# Fitting a minibinder to a Roadblock/LAMTOR2 domain

How does a small protein grip a surface that offers backbone hydrogen bonds, oily side chains and charged loops side by side? Backbone groups need partners at the right angle, hydrocarbon needs cover, and any polar group taken out of water needs compensation.

The target posing this problem is a Roadblock/LAMTOR2 domain-containing protein from a Paracoccaceae bacterium, and the binder has 91 residues. Every structure and outcome here comes from computation, with no affinity measured.

Target sequence: MPLKDALIAGLETVPQCETICYIDMDSGLVLASHSRQHRPQEFYDKIASLATRLMQSPSLADRFDKLDDNNKIDDDDRNIFVFGQNRTHVFVKAKTFPNHAICYMCARSAETQTLSDAVAKNRETIANAL

Starting binder: LSEKEKKIIEEVKKILEEAIEEVKKGKGVEVIITLGKISVELFKKVVSLIKEALDKVIEIMEEQNGGKPLPEPLGLIDKPYFILDPSIIKN

In the starting model, the binder's second strand pairs with the target strand carrying Phe81 and Phe83, and its second helix covers those rings. Its first helix meets target Phe64 and Leu67, while a long loop reaches target Lys46 and Arg87. Each step makes one edit to the parent, meaning the best design so far.

## The paired strand and its surroundings

Q: What happens when we change binder Phe82 to Lys, in the second strand?

A: Predicted binding is far weaker, and the parent stays. Phe82 makes a backbone hydrogen bond with target Phe83, whereas the lysine holds no lasting contact. The binder shifts, gaining some packing through its long loop but losing salt bridges to target Asp68 and Arg53. Lysine has the same backbone groups, so the ring probably helps hold the strand where it can pair.

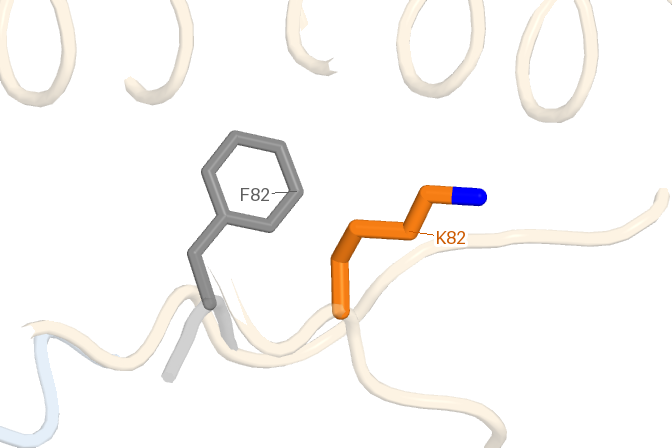
Binder Phe82 to Lys, with the old binder laid onto the new pose, the old side chain gray and the new orange; target residues, blue in close-ups, are too distant to appear. In every panel, a dashed line is a polar contact in that particular model; the description keeps to bonds found in a majority of the models.

Q: And binder Lys37 to Arg, in the loop after the first strand?

A: The modelled interface is about as good as before, so Lys37 remains. The lysine only grazes target Lys72, Asp74 and Asp77, while arginine settles against Asp74. Elsewhere, binder Asp78 loses its salt bridge to target Arg87. Either positive side chain seems acceptable beside this acidic loop.

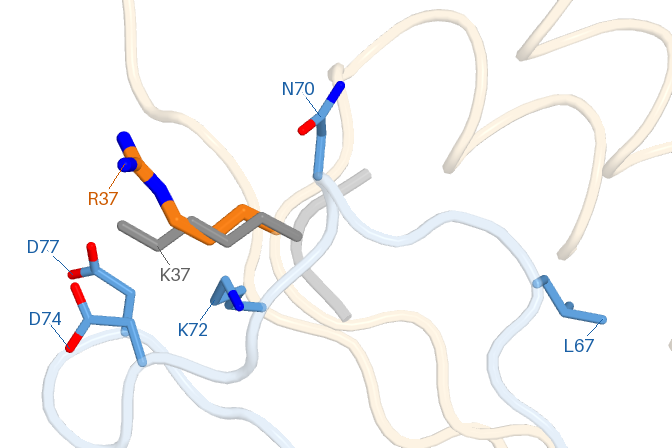
Binder Lys37 to Arg, near target Lys72, Asp74 and Asp77.

Q: Back on the second strand, what follows from binder Leu84 to His?

A: The modelled interface deteriorates sharply, and the edit is dropped. Histidine preserves the backbone hydrogen bond to target Phe81 but loses leucine's packing against target Phe83. Contacts with target Gln113 and Asn86 also go. A polar ring is probably a poor substitute for hydrocarbon beside these phenylalanines, even with that backbone bond intact.

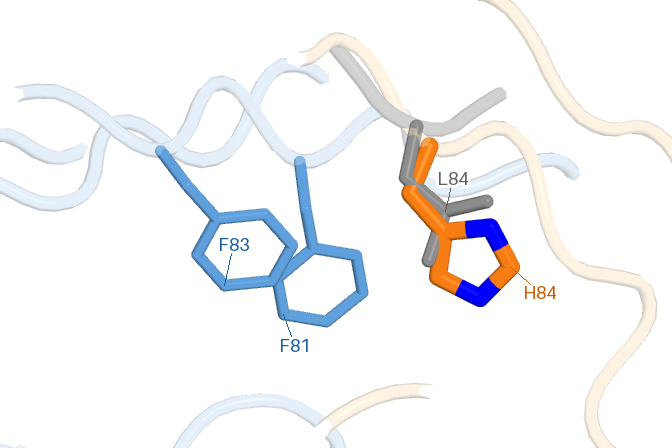
Binder Leu84 to His, with target Phe81 and Phe83.

Q: What does binder Ile50 to Val do in the second helix?

A: Predicted binding hardly moves, and the parent keeps isoleucine. Valine is one carbon smaller yet still reaches target Phe83. Elsewhere the binder gains packing on target Phe64 and loses hydrogen bonds to target Asn86 and Arg87. Both branched hydrocarbons appear adequate here.

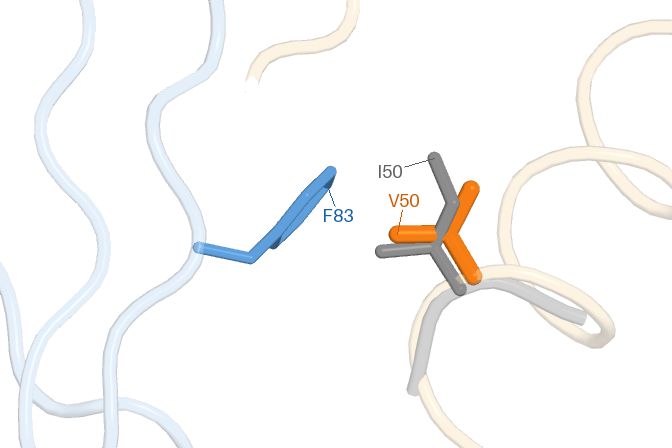
Binder Ile50 to Val, beside target Phe83.

## The long loop

Q: How does the design respond to binder Leu76 to Phe?

A: It comes out about level, so leucine stays. Leu76 rests on target Lys46, and the larger ring also reaches Ile47 and Leu50 on the same target helix. Meanwhile, binder Asp78 loses its hydrogen bonds to the backbone of target Asn86 and Arg87. A gain in one part of the loop may be offset in another.

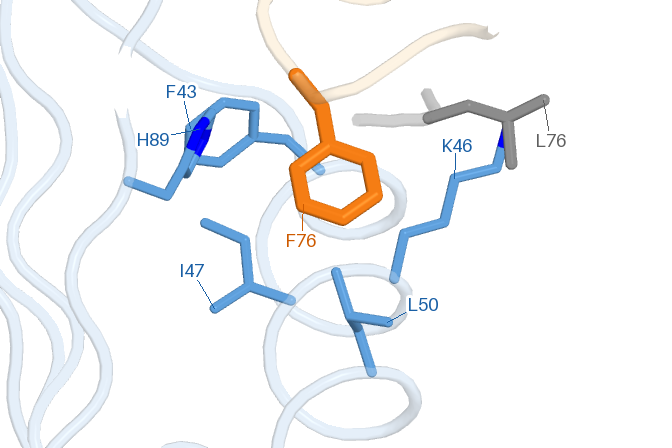
Binder Leu76 to Phe, with the old binder laid onto the new pose, near target Lys46, Ile47 and Leu50.

Q: What about editing that neighbor, binder Asp78 to Glu?

A: Predicted binding is essentially unchanged, and the edit is not kept. Aspartate touches target Gly84, bonds to the backbone of Asn86 and Arg87, and pairs with the charge of Arg87. Glutamate, one carbon longer, sustains none of this, and binder Pro80 loses its backbone bond to target Gln85. The contacts do not explain the even result, though it suggests that this polar network is dispensable.

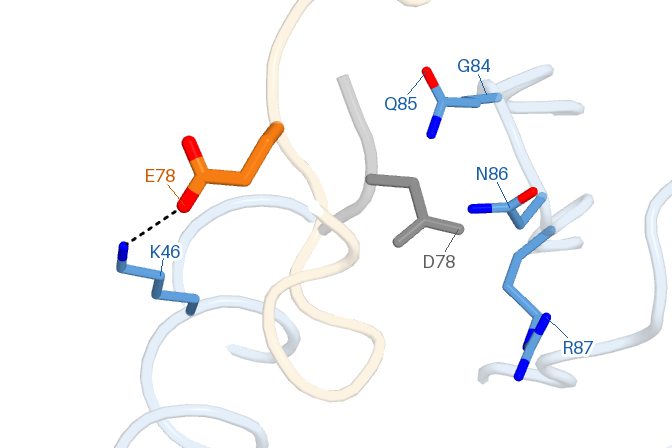
Binder Asp78 to Glu, with target Lys46 and the loop from Gly84 to Arg87.

## The helices and the first strand

Q: What comes of binder Phe43 to Leu, in the second helix?

A: The modelled interface holds steady, and Phe43 is retained. The ring lies against target Phe81 and Thr112, whereas leucine lies against Thr112 and Gln113. Several contacts rearrange elsewhere. An aromatic ring seems optional here when another sizeable hydrophobic group takes its place.

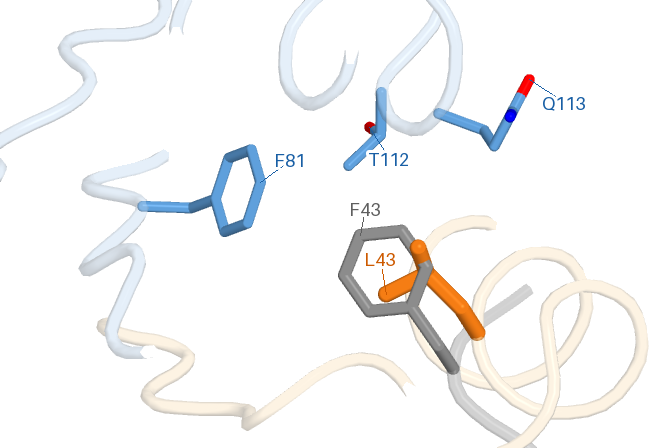
Binder Phe43 to Leu, among target Phe81, Thr112 and Gln113.

Q: Suppose a charge in the first helix is reversed, binder Glu11 to Lys?

A: There is little difference in predicted binding, and the parent stands. Glutamate has no persistent partner in this parent, while lysine leans on target Leu67, presumably through its hydrocarbon stem. Binder Asp78 again loses hydrogen bonds. The sign of the charge at position 11 appears to matter little.

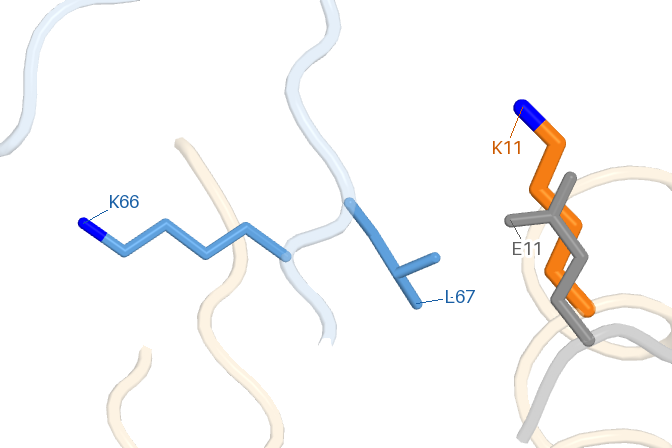
Binder Glu11 to Lys, near target Lys66 and Leu67.

Q: Where does binder Gly36 to Asn, in the first strand, take the design?

A: The modelled interface improves, and this becomes the parent. Glycine has no side chain and no regular contact, whereas asparagine packs against target Ile73. Binder Ile32 also picks up target Arg63. A small amide plausibly suits this spot because it can touch the isoleucine while remaining compatible with the polar loop around it.

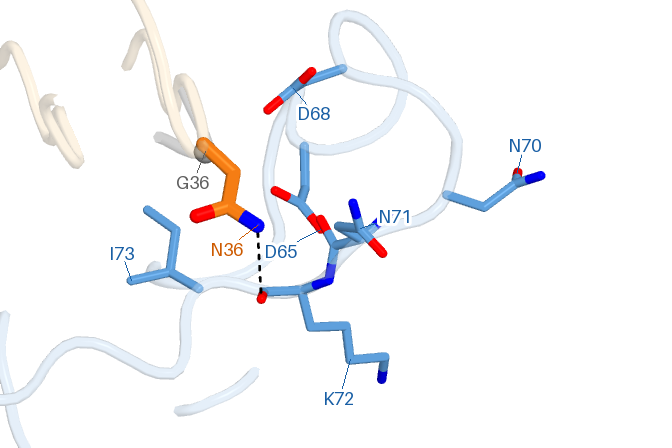
Binder Gly36 to Asn, with target Asp68, Lys72 and Ile73.

Q: What does the same side chain do in the second helix, with binder Val47 to Asn?

A: Predicted binding is much weaker, so valine stays. Val47 packs against target Phe83 and Thr112. Asparagine keeps Thr112 and even hydrogen-bonds to it, but lets go of Phe83, and the binder's first strand loses contacts with target Arg63 and Ile73. The new bond probably cannot repay the cost of putting an amide in an oily cluster.

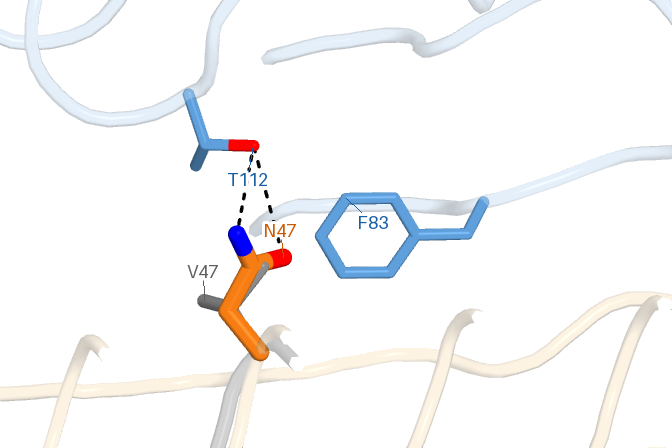
Binder Val47 to Asn, beside target Phe83 and Thr112.

## The ends of the paired strand

Q: What is the effect of binder Pro86 to Val?

A: Predicted binding is stronger, and Val86 joins Asn36 in the parent. Both proline and valine touch target Phe81, but valine adds a backbone hydrogen bond with target Asn79. Proline lacks the backbone NH that other residues can donate, so replacing it likely lets the strand pairing extend. Nearby, binder Leu84 gains packing on target Phe81, and binder Ser87 on target Asp77.

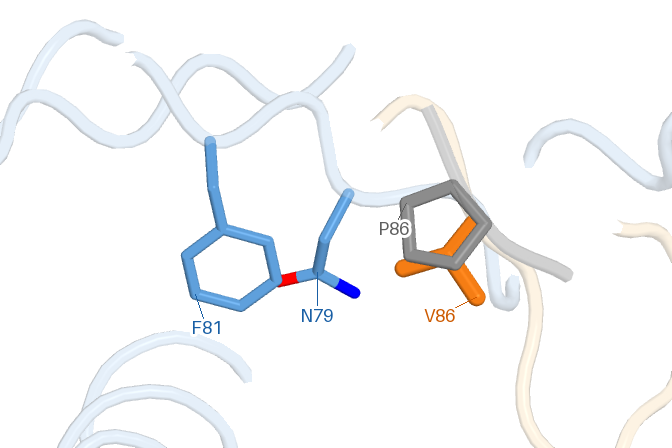
Binder Pro86 to Val, with target Asn79 and Phe81.

Q: At the strand's other end, how does binder Tyr81 to Leu fare?

A: With leucine the modelled interface improves, and the edit is carried forward. Tyrosine packs against target Val82; leucine instead meets Gly84 and makes a backbone hydrogen bond with target Phe83. The binder's second helix also resettles, gaining contacts with target Arg108 while giving up some with Phe83, Gly84 and Thr112. The smaller side chain may let the backbone seat more closely.

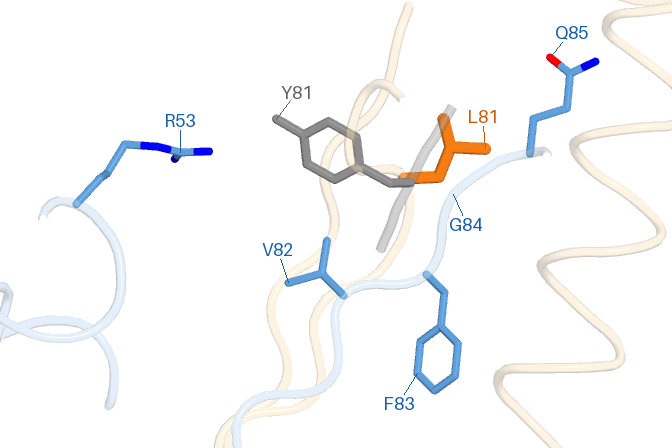
Binder Tyr81 to Leu, near target Arg53, Val82, Phe83 and Gly84.

## The start of the first helix

Q: What happens with binder Lys4 to Leu?

A: Predicted binding stays about the same, and lysine remains. In this parent Lys4 forms a salt bridge with target Asp69, and leucine finds nothing to replace it. Salt bridges near an interface's rim often contribute little because water competes for both charges, which may be the case here.

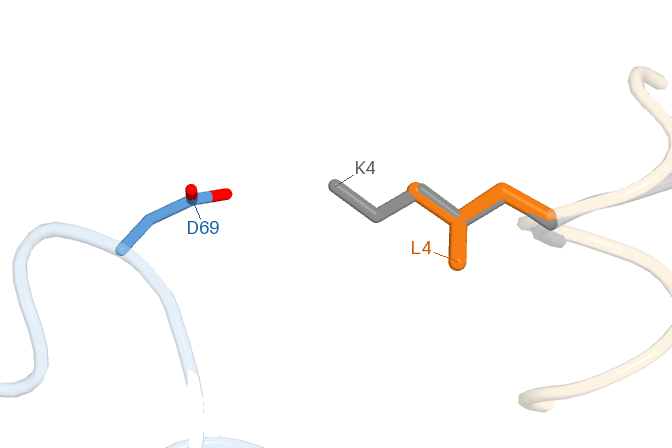
Binder Lys4 to Leu, beside target Asp69.

Q: And two residues along, binder Lys6 to Glu?

A: The modelled interface is neither better nor worse to any clear degree, leaving the parent in place. Neither side chain keeps contact with the target, so the reversed charge presumably has little to act on.

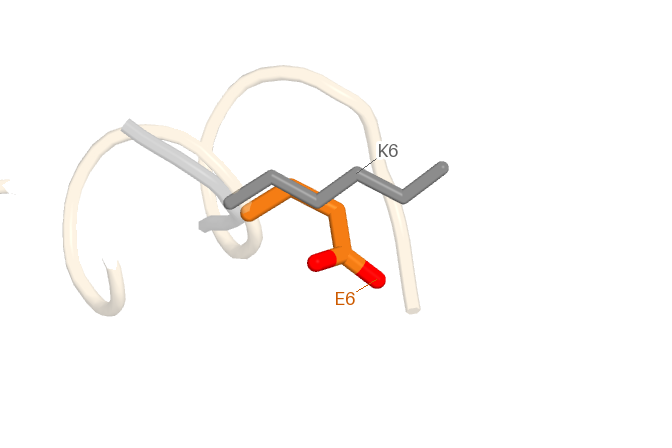
Binder Lys6 to Glu, with no target residue near enough to draw.

## The middle of the paired strand and the preceding loop

Q: What results from lengthening an acid in the second strand, binder Asp85 to Glu?

A: Predicted binding is much as it was, and aspartate is kept. Both acids form a salt bridge with target Arg78 and touch Ile80. Glutamate also reaches target Ser59, Leu60 and Ile73, hydrogen-bonding to the first two, while binder Thr34 loses Ile73. The added contacts bring no evident benefit, perhaps because a longer, more flexible side chain costs more to hold still.

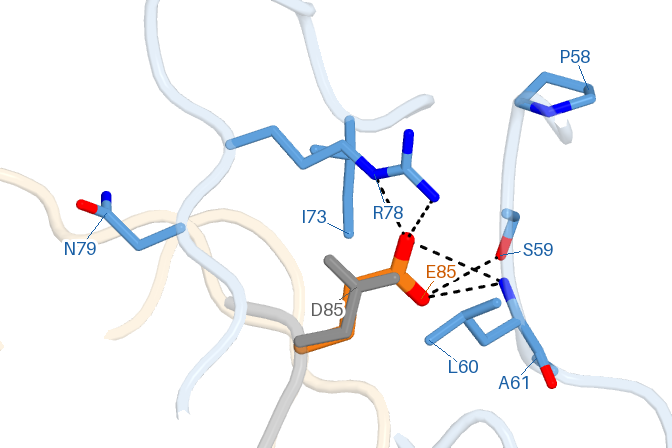
Binder Asp85 to Glu, among target Ser59, Leu60, Ile73 and Arg78.

Q: What does one added hydroxyl do, in binder Phe82 to Tyr?

A: The modelled interface deteriorates, so phenylalanine stays. In this parent Phe82 both pairs with the backbone of target Phe83 and packs against that residue; tyrosine keeps only the hydrogen bond. The binder's second helix loses packing on target Arg108 and regains some earlier contacts. Together with the larger setback from lysine, this suggests that the position prefers a wholly nonpolar side chain.

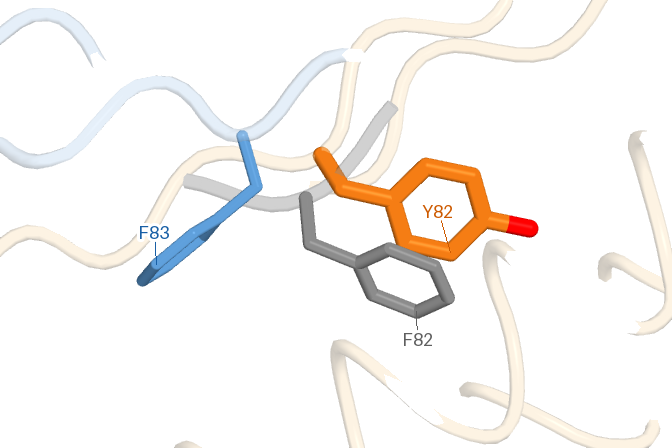
Binder Phe82 to Tyr, next to target Phe83.

Q: In the long loop, what follows from binder Leu70 to Ile?

A: No real change appears in predicted binding, and the parent is unaltered. Leucine only brushes target Gln85, while its isomer packs against it. Other loop contacts come and go, and binder Lys44 loses its packing on target Gln113. The loop seems to have several roughly equivalent arrangements.

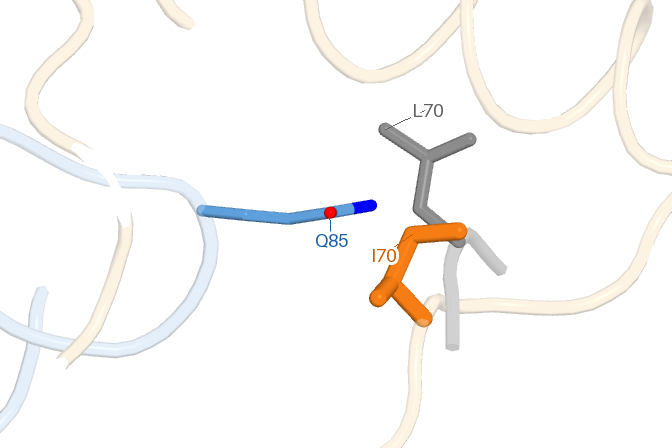
Binder Leu70 to Ile, beside target Gln85.

## The whole interface

The best design carries Gly36 to Asn, Pro86 to Val and Tyr81 to Leu. Its predicted binding is far stronger than that of the starting binder, and its interface is modelled with confidence.

Final binder: LSEKEKKIIEEVKKILEEAIEEVKKGKGVEVIITLNKISVELFKKVVSLIKEALDKVIEIMEEQNGGKPLPEPLGLIDKPLFILDVSIIKN

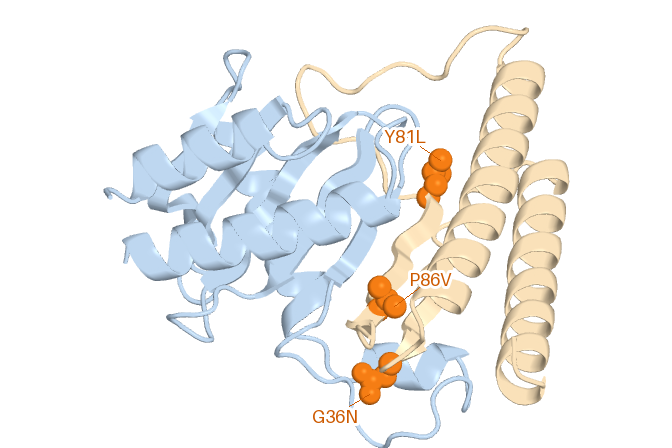
The whole final complex, with the target pale blue, the binder pale orange and the changed side chains, Asn36, Leu81 and Val86, as orange spheres.

What does this target want from a binder? The predictions favor a strand that pairs along target Asn79, Phe81 and Phe83, using the backbone of binder positions 81, 82, 84 and 86. Leucine does better than tyrosine at 81, and valine, with its free NH, better than proline at 86.

Around the target's two strand phenylalanines, they favor nonpolar binder side chains: Phe82, Leu84 and Val47, with Ile or Val at 50 and Phe or Leu at 43. Beside the target's polar loop they favor binder Asn36, which in the final model touches target Ile73 and hydrogen-bonds to Asp68 and the backbone of Lys72 and Asp74.

The edits tried in the binder's first helix and loops make little difference, and extra contacts alone do not ensure a gain. What the models argue against is a polar or charged side chain at binder positions 47, 82 and 84, even one that brings a hydrogen bond of its own.